# An antibody Fv against the toxin CcdB

The starting design is an antibody Fv that sits against a largely hydrophobic surface of the toxin CcdB, using loops from both VH and VL.

Starting design: VH: QVQLQQSGPRLVRPSQTLSLTCAISGDSINKFGVYWSWIRQSPSRGLEWLGRTYAPRPGGNDYAVSVKSRITVNPDTSRNQFTLQLNSVTPEDTALYYCARTDESEVFDAFDYWGQGTLVTVSS VL: QSALTQPASVSGSPGQSITISCTGTSSDVSKGRRVTWYQQHPDKAPKVLLYYNSKRASGVSSRFSGSKSGNTASLTISGLQAEDQADYHCSSYADFFTFVFGGGTKLTVL

Target: MEQYCAYENTGSGKKVFPYLINLQHPVANVLKHILVAPVIEQNQLPDTQPPTKICPVITIAGQTYIVMTHMMAGLPQKELGKRVADLTADRAALRDAIAFLINGY

This is the structural model for those sequences.
Amino acid sequence: MEQYCAYENTGSGKKVFPYLINLQHPVANVLKHILVAPVIEQNQLPDTQPPTKICPVITIAGQTYIVMTHMMAGLPQKELGKRVADLTADRAALRDAIAFLINGY
Amino acid sequence: QVQLQQSGPRLVRPSQTLSLTCAISGDSINKFGVYWSWIRQSPSRGLEWLGRTYAPRPGGNDYAVSVKSRITVNPDTSRNQFTLQLNSVTPEDTALYYCARTDESEVFDAFDYWGQGTLVTVSS
Amino acid sequence: QSALTQPASVSGSPGQSITISCTGTSSDVSKGRRVTWYQQHPDKAPKVLLYYNSKRASGVSSRFSGSKSGNTASLTISGLQAEDQADYHCSSYADFFTFVFGGGTKLTVL
């Protein structure tokens, strides 16, 4: 599983969260669980959008998704399906969202 | 099918810590997209959301501003339960306390399952 | 502080329609955010009636409907029945990660 790539969600919640972003650095790949953040389509969110600094906007296959960084979790690797996007171009935004959520800055 | 069973002391003295436990059956506390909350109810304040825990993420707690300095919500994944600790209580903390679930992988911002409620009295 | 304001009580006769309001009192907490409605009978925990302003939870009668206009959400109960006598609560996000409830409304069916 490649860091900052999006994968199909084959587990629970896939109707609302179709893709999972692998946030885990390769040094931790010996673990059976992968740290992921789910993404959601804009039309599934409340009327008010979450803060963009915490929940970045990304594009997968021409569609816009919101990264729900605050819902990150360690999931079994088997719950990640096929790779659907390389999001390394969004690495700075994703890293900054994680840093803000964890550190407040 | 999902059931939340509450336990804990019903009488607490002022300045002490109020501690309650919510045991979960028919669901897992360590479930992706699922949050576990404490909510209290009093005649003067109505329903008041206190805080929640998201067990899958370390530090996955959110607290109401009104109690943030005094509250801790802890998941216990091995026992499939979570706890409320409210420090330095006063008689104003006398209320009926509920635990409740939100499954944001199904419906955002709705508390779909509630515990039975625990009336906690804070008095000397 | 970021509280939702509800009328303390409303009343109606069987067969009538009544509306309960839920209005945000903070700058932007309730604006543009979805409201969830709960029904609470005496000595019972609240039960979800509506979510996303207007979607009925499973098993909820079509007599219950909801809407939102600007900073005010409304719960309408048509064809009032004696069993509708209960407390009604609204809730919403406060700061996306936190929640607030309205003060509650006691509905009396005369």

All structures and binding effects here are computed, and only experiments could confirm them. Numbering is sequential along each chain; binder residues carry a VH or VL label, and unlabelled residues are CcdB's.

VH Tyr54 and VH Arg57 hydrogen-bond to the backbone of a target loop, at Met71 and His70 respectively, while VH Pro56 rests on Ala73. VH Phe32, VH Ser105 and VH Phe108 gather around Phe17. VL Phe96 and VL Phe97 both meet His70, and VL Arg34 and VL Tyr93 lie against Pro46. Each round tests a mutation against the baseline, the best design so far.

## Around His70 and Met71

Is a gain, a loss or no change predicted from VH Y54L? A large loss. Tyrosine lies against Met71 and hydrogen-bonds to its backbone, whereas the leucine variant cannot be placed reliably on the target. Leucine has neither ring nor hydroxyl, so hydrophobicity alone seems insufficient here.

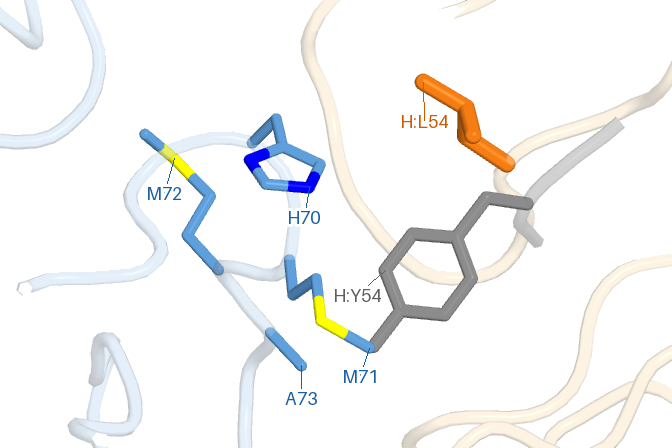
VH Y54L, overlaid on the earlier pose near His70, Met71, Met72 and Ala73, with the old side chain gray, the new one orange and target residues blue. Only one of the repeated predictions is pictured each time, with dashes for its possible hydrogen bonds; the text goes by what most predictions agree on, which may be fewer bonds.

Can you say whether VH Y35A raises predicted binding? It doesn't; it lowers it sharply. The tyrosine only grazes His70 and Met71, yet alanine leaves the binding mode uncertain. Such light contacts do not explain the loss, though the ring may brace neighbouring binder loops.

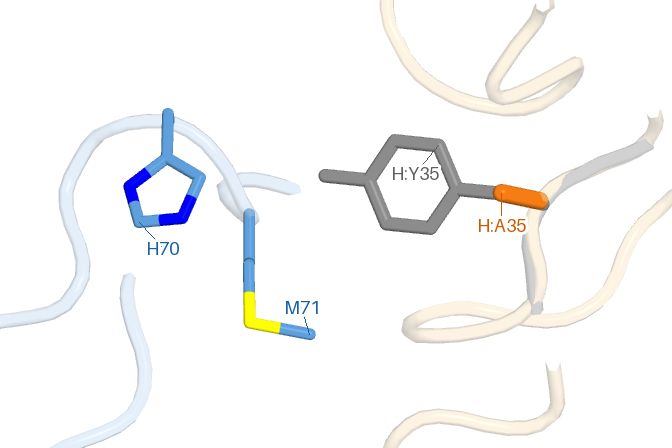
VH Y35A, overlaid on the earlier pose beside His70 and Met71.

Would you expect VL F97Y to bind more tightly or more loosely than the baseline? Far more loosely, by prediction. Phenylalanine nestles against Ile54 and His70, and with tyrosine no convincing complex emerges. The added hydroxyl may crowd the site or be buried without a partner. The starting design remains the baseline.

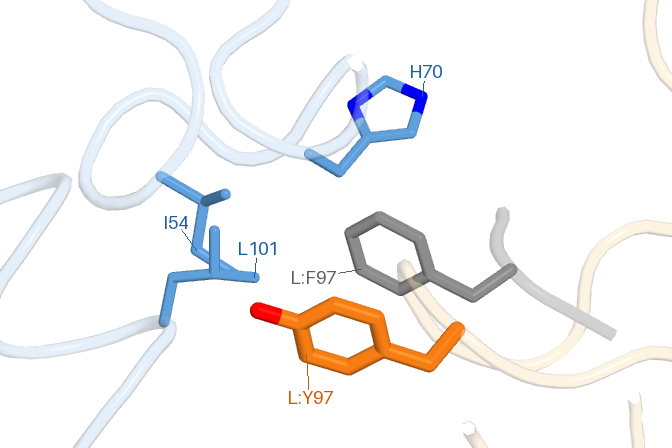
VL F97Y with Ile54, His70 and Leu101.

## Phe17 and the Pro46 loop

Tighter or looser modelled binding after VH E104Y? Much tighter, and the mutation is carried forward. Glutamate only brushes Val16, Phe17 and Met71, while tyrosine settles against Phe17 and Met71. An aromatic ring probably suits this nonpolar patch better than a charge that is costly to remove from water.

The surroundings shift too. VH Tyr35 now engages Met71, and VL Tyr52 hydrogen-bonds to the Gln44 backbone. VH Phe108 trades Pro46 and Met68 for Val16, and VH Ser105 leaves Phe17.

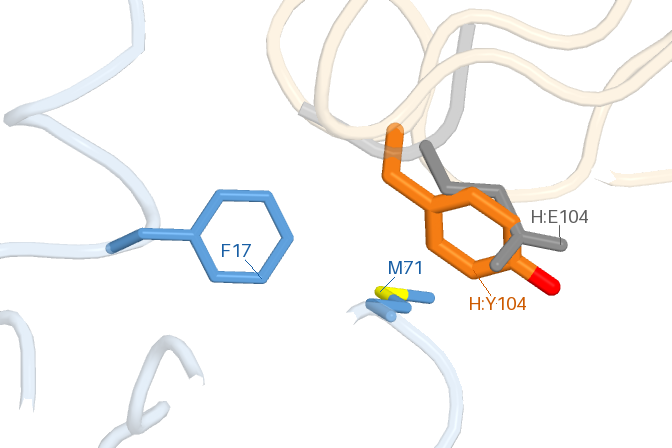
VH E104Y with Phe17 and Met71.

Gain, loss or no change in computed affinity from VL Y93R? A gain, so this becomes the baseline. The tyrosine, which by now hydrogen-bonds to Thr48, gives way to an arginine lying against Pro46 and Thr48. VH Phe108 recovers Pro46, while VL Tyr52 loses its bond to Gln44. Better packing along this loop may outweigh the lost hydrogen bonds.

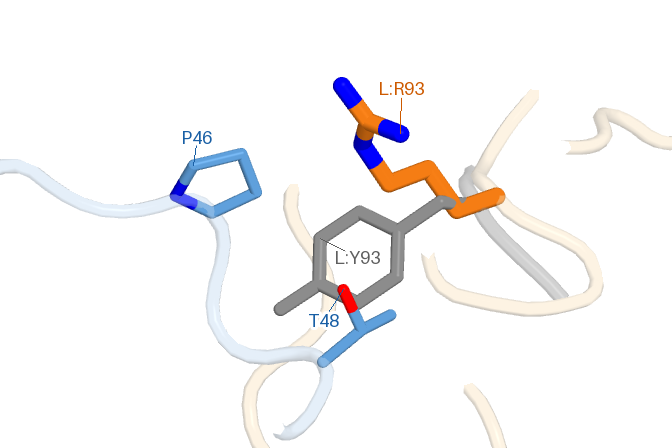
VL Y93R with Pro46 and Thr48.

Does VL F99L raise predicted binding? It doesn't; it lowers it. Neither side chain keeps a stable contact with CcdB, but VH Phe108 loses touch with Val16. The effect is presumably indirect, perhaps through weaker support for the binding loops.

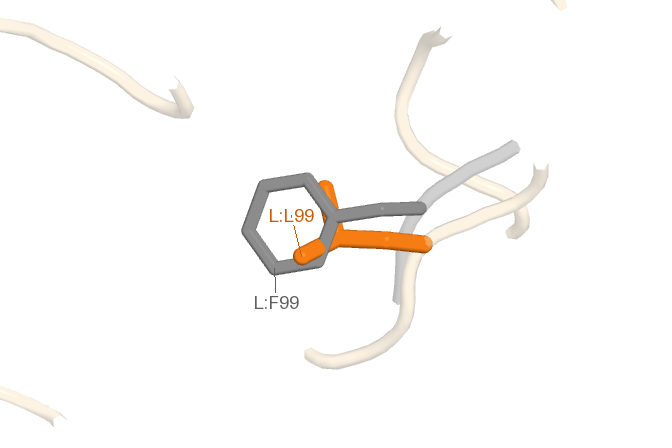
VL F99L, with no target residue near enough to draw.

## The His70 loop and its neighbours

Would you tell me whether VH Y54A is predicted to bind more tightly or more loosely than the baseline? Much more loosely. Alanine removes the ring and hydroxyl that engage Met71, and no dependable bound arrangement remains. The mutations adopted so far apparently cannot compensate.

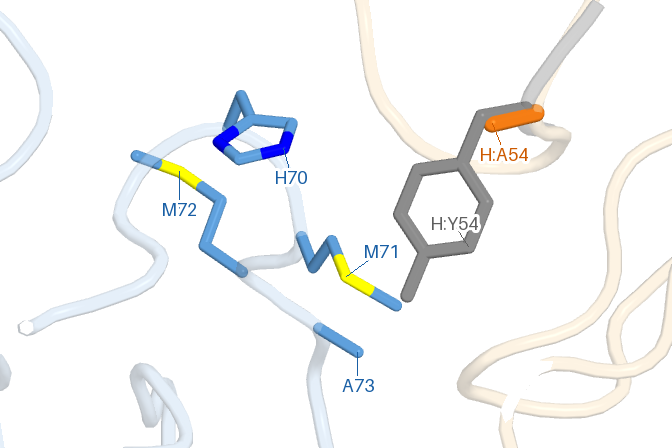
VH Y54A, overlaid on the earlier pose near His70, Met71, Met72 and Ala73.

Is binding expected to be tighter or looser after VL F97M? Far looser. In this baseline the phenylalanine spans Pro51, Ile54 and His70, whereas methionine keeps only His70. VH Tyr35 also loses Met71, although VH Phe32 picks up Leu20 and Ala73. A flexible chain seems a poor substitute for the broad face of a ring.

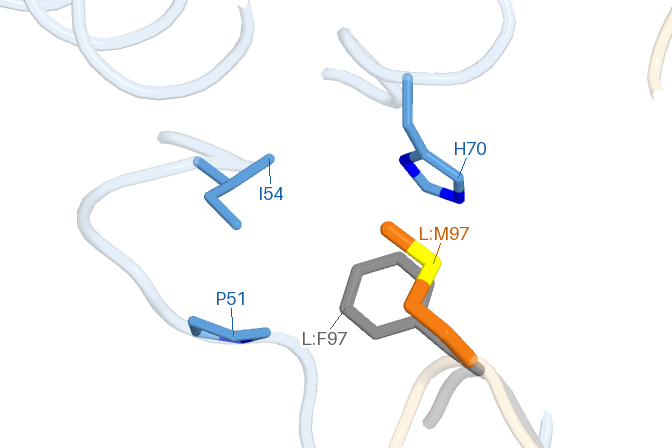
VL F97M with Pro51, Ile54 and His70.

Does VL F97L bring a predicted gain, a loss or no change? A large loss. Leucine likewise holds His70 and gives up Pro51 and Ile54, while VH Phe32 exchanges Leu75 for Ala73. Together with the tyrosine and methionine results, this suggests a site that fits a flat ring with no polar tip.

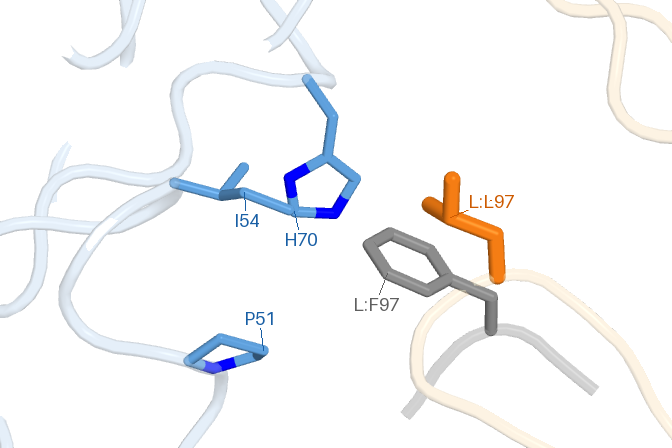
VL F97L with Pro51, Ile54 and His70.

Can you say whether VH R57M raises modelled affinity? It doesn't; it lowers it greatly. Methionine preserves arginine's packing against His70, Met72 and Leu101 but loses the hydrogen bond to the His70 backbone. Elsewhere, VH Phe32 gains Ala73 and loses Phe17. Since the local packing survives, arginine's charged, hydrogen-bonding tip is probably what is missed.

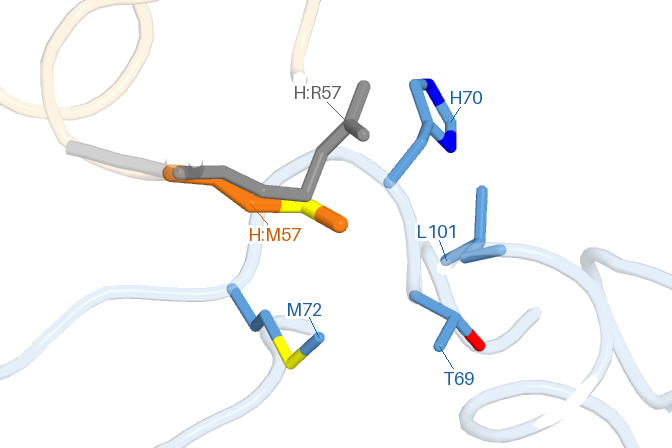
VH R57M with Thr69, His70, Met72 and Leu101.

Would you expect VH Y104W to hold CcdB more tightly or more loosely than the baseline does? More loosely, as computed. Tryptophan retains Phe17 and Met71 and also reaches Met68. However, VH Tyr35 loses Met71, VL Phe96 loses Cys55 and VL Phe97 loses Ile54. The larger ring may win its extra contact by displacing its neighbours.

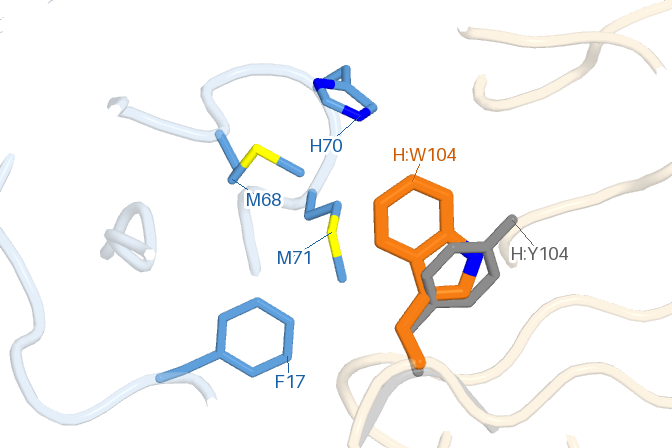
VH Y104W with Phe17, Met68, His70 and Met71.

Tighter or looser predicted binding after VH Y54W? Far looser. Tyrosine's hold on Met71 gives way to a complex with no well-defined geometry. Tryptophan is aromatic and can donate a hydrogen bond, but its bulk and differently placed donor probably fit poorly. The baseline still carries just VH E104Y and VL Y93R.

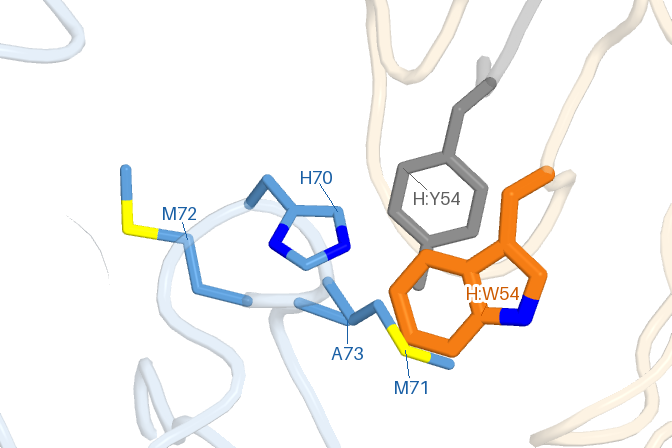
VH Y54W with His70, Met71, Met72 and Ala73.

## The VH loops facing Phe17 and Met71

Gain, loss or no change in modelled binding from VH G33P? A gain, and the mutation joins the baseline. Glycine only skims Met71, whereas proline rests on Phe17. VH Phe32 adds Ala73 and VL Arg33 meets Asp47, although VH Phe108 releases Val16. Proline supplies nonpolar surface and restricts the backbone, which may hold the loop in a useful shape.

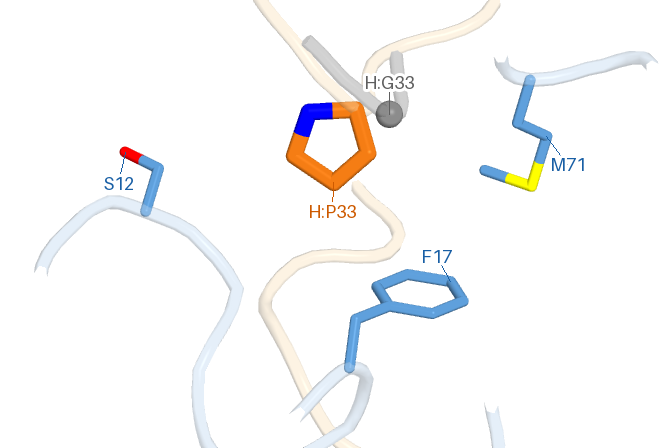
VH G33P with Ser12, Phe17 and Met71.

On this new baseline, does VH Y54A raise predicted binding? It doesn't; it lowers it steeply once more. Without tyrosine's packing and backbone bond at Met71, the Fv has no trustworthy placement. The added proline does not appear to relieve that dependence.

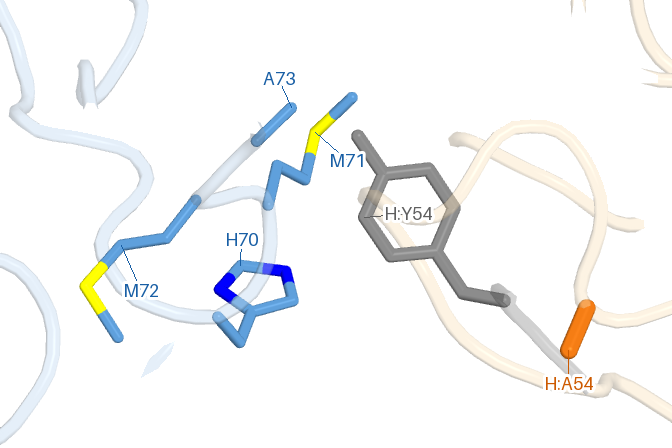
VH Y54A with His70, Met71, Met72 and Ala73.

Could you tell me whether VH P33S is expected to bind more tightly or more loosely than the baseline? More loosely. Serine still touches Phe17, and VH Phe108 regains Val16, but VH Phe32 loses Ala73 and Leu75 and VH Tyr35 loses Met71. Proline's advantage over both serine and glycine may therefore lie mainly in positioning the neighbouring rings.

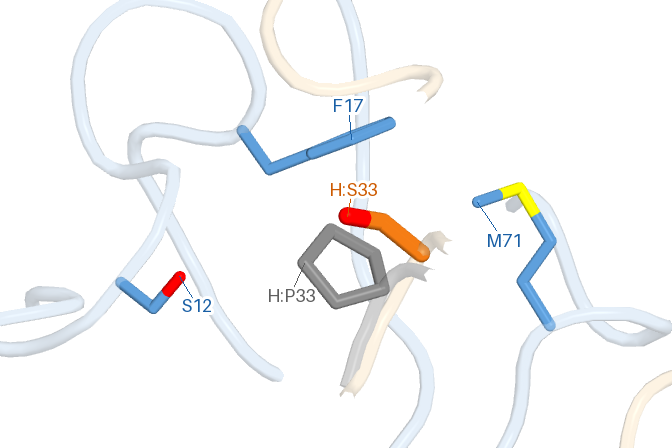
VH P33S with Ser12, Phe17 and Met71.

Tighter or looser computed binding after VH Y54M? Much looser. Methionine cannot reproduce tyrosine's hydrogen bond to the Met71 backbone, and where the variant sits is unresolved. A pliable hydrophobic chain seems no answer to this site's needs.

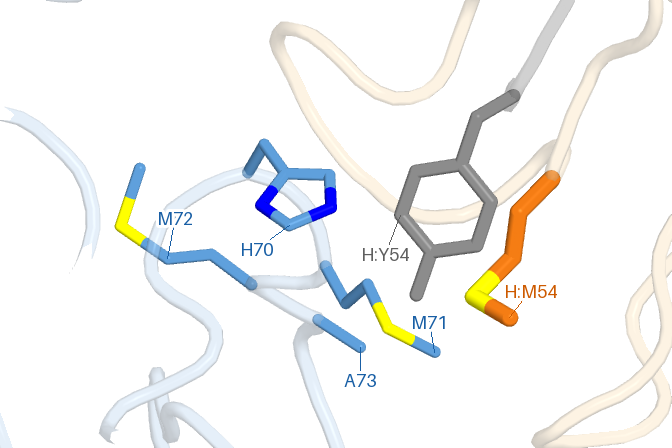
VH Y54M with His70, Met71, Met72 and Ala73.

Is a gain, a loss or no change predicted from VH Y54F? A large loss. Phenylalanine still lies against Met71, and VH Phe108 regains Val16, but the hydrogen bond to the Met71 backbone is gone. Because only the hydroxyl is removed, this is the clearest sign that the bond matters, and it fits the losses with leucine, alanine, tryptophan and methionine.

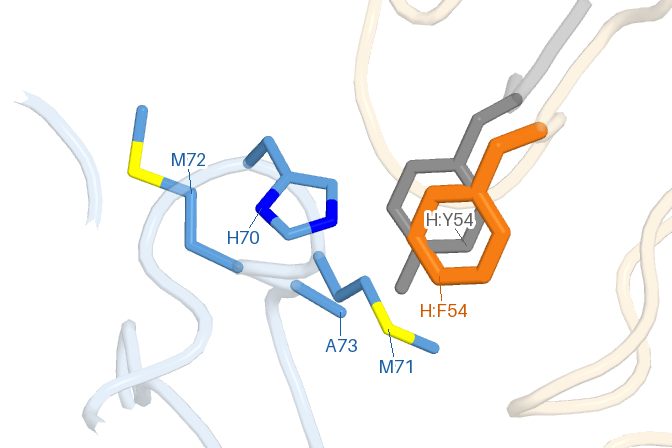
VH Y54F with His70, Met71, Met72 and Ala73.

## The whole interface

The best design combines VH E104Y, VL Y93R and VH G33P. It is predicted to bind far better than the starting design, with a confidently modelled interface.

Final design: VH: QVQLQQSGPRLVRPSQTLSLTCAISGDSINKFPVYWSWIRQSPSRGLEWLGRTYAPRPGGNDYAVSVKSRITVNPDTSRNQFTLQLNSVTPEDTALYYCARTDYSEVFDAFDYWGQGTLVTVSS VL: QSALTQPASVSGSPGQSITISCTGTSSDVSKGRRVTWYQQHPDKAPKVLLYYNSKRASGVSSRFSGSKSGNTASLTISGLQAEDQADYHCSSRADFFTFVFGGGTKLTVL

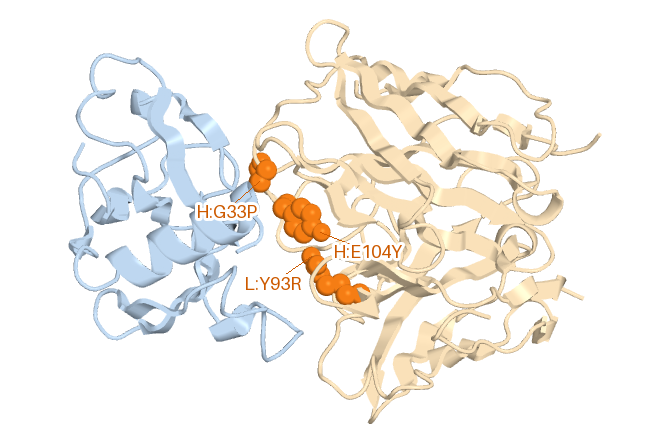
The final complex, with CcdB pale blue, the binder pale orange and the side chains changed by VH G33P, VH E104Y and VL Y93R as orange spheres.

The predictions favor a binder that hydrogen-bonds to the backbone at His70 and Met71, through VH Arg57 and VH Tyr54, and surrounds those bonds with rings of a suitable size. VH Tyr104 covers Phe17 and Met71, VH Tyr35 adjoins Met71, and VL Phe97 spans Pro51, Ile54 and His70. VH Phe32 and VL Phe96 also pack broadly, though neither is tested by mutation.

Around that core, the predictions prefer a rigid VH Pro33, an aromatic VL Phe99 and VL Arg93, although that arginine is not among the final model's main contacts. They disfavor purely hydrophobic replacements for the hydrogen-bond donors, tryptophan at VH 54 or VH 104, glutamate at VH 104, alanine at VH 35, and either a hydroxyl or a nonaromatic side chain at VL 97.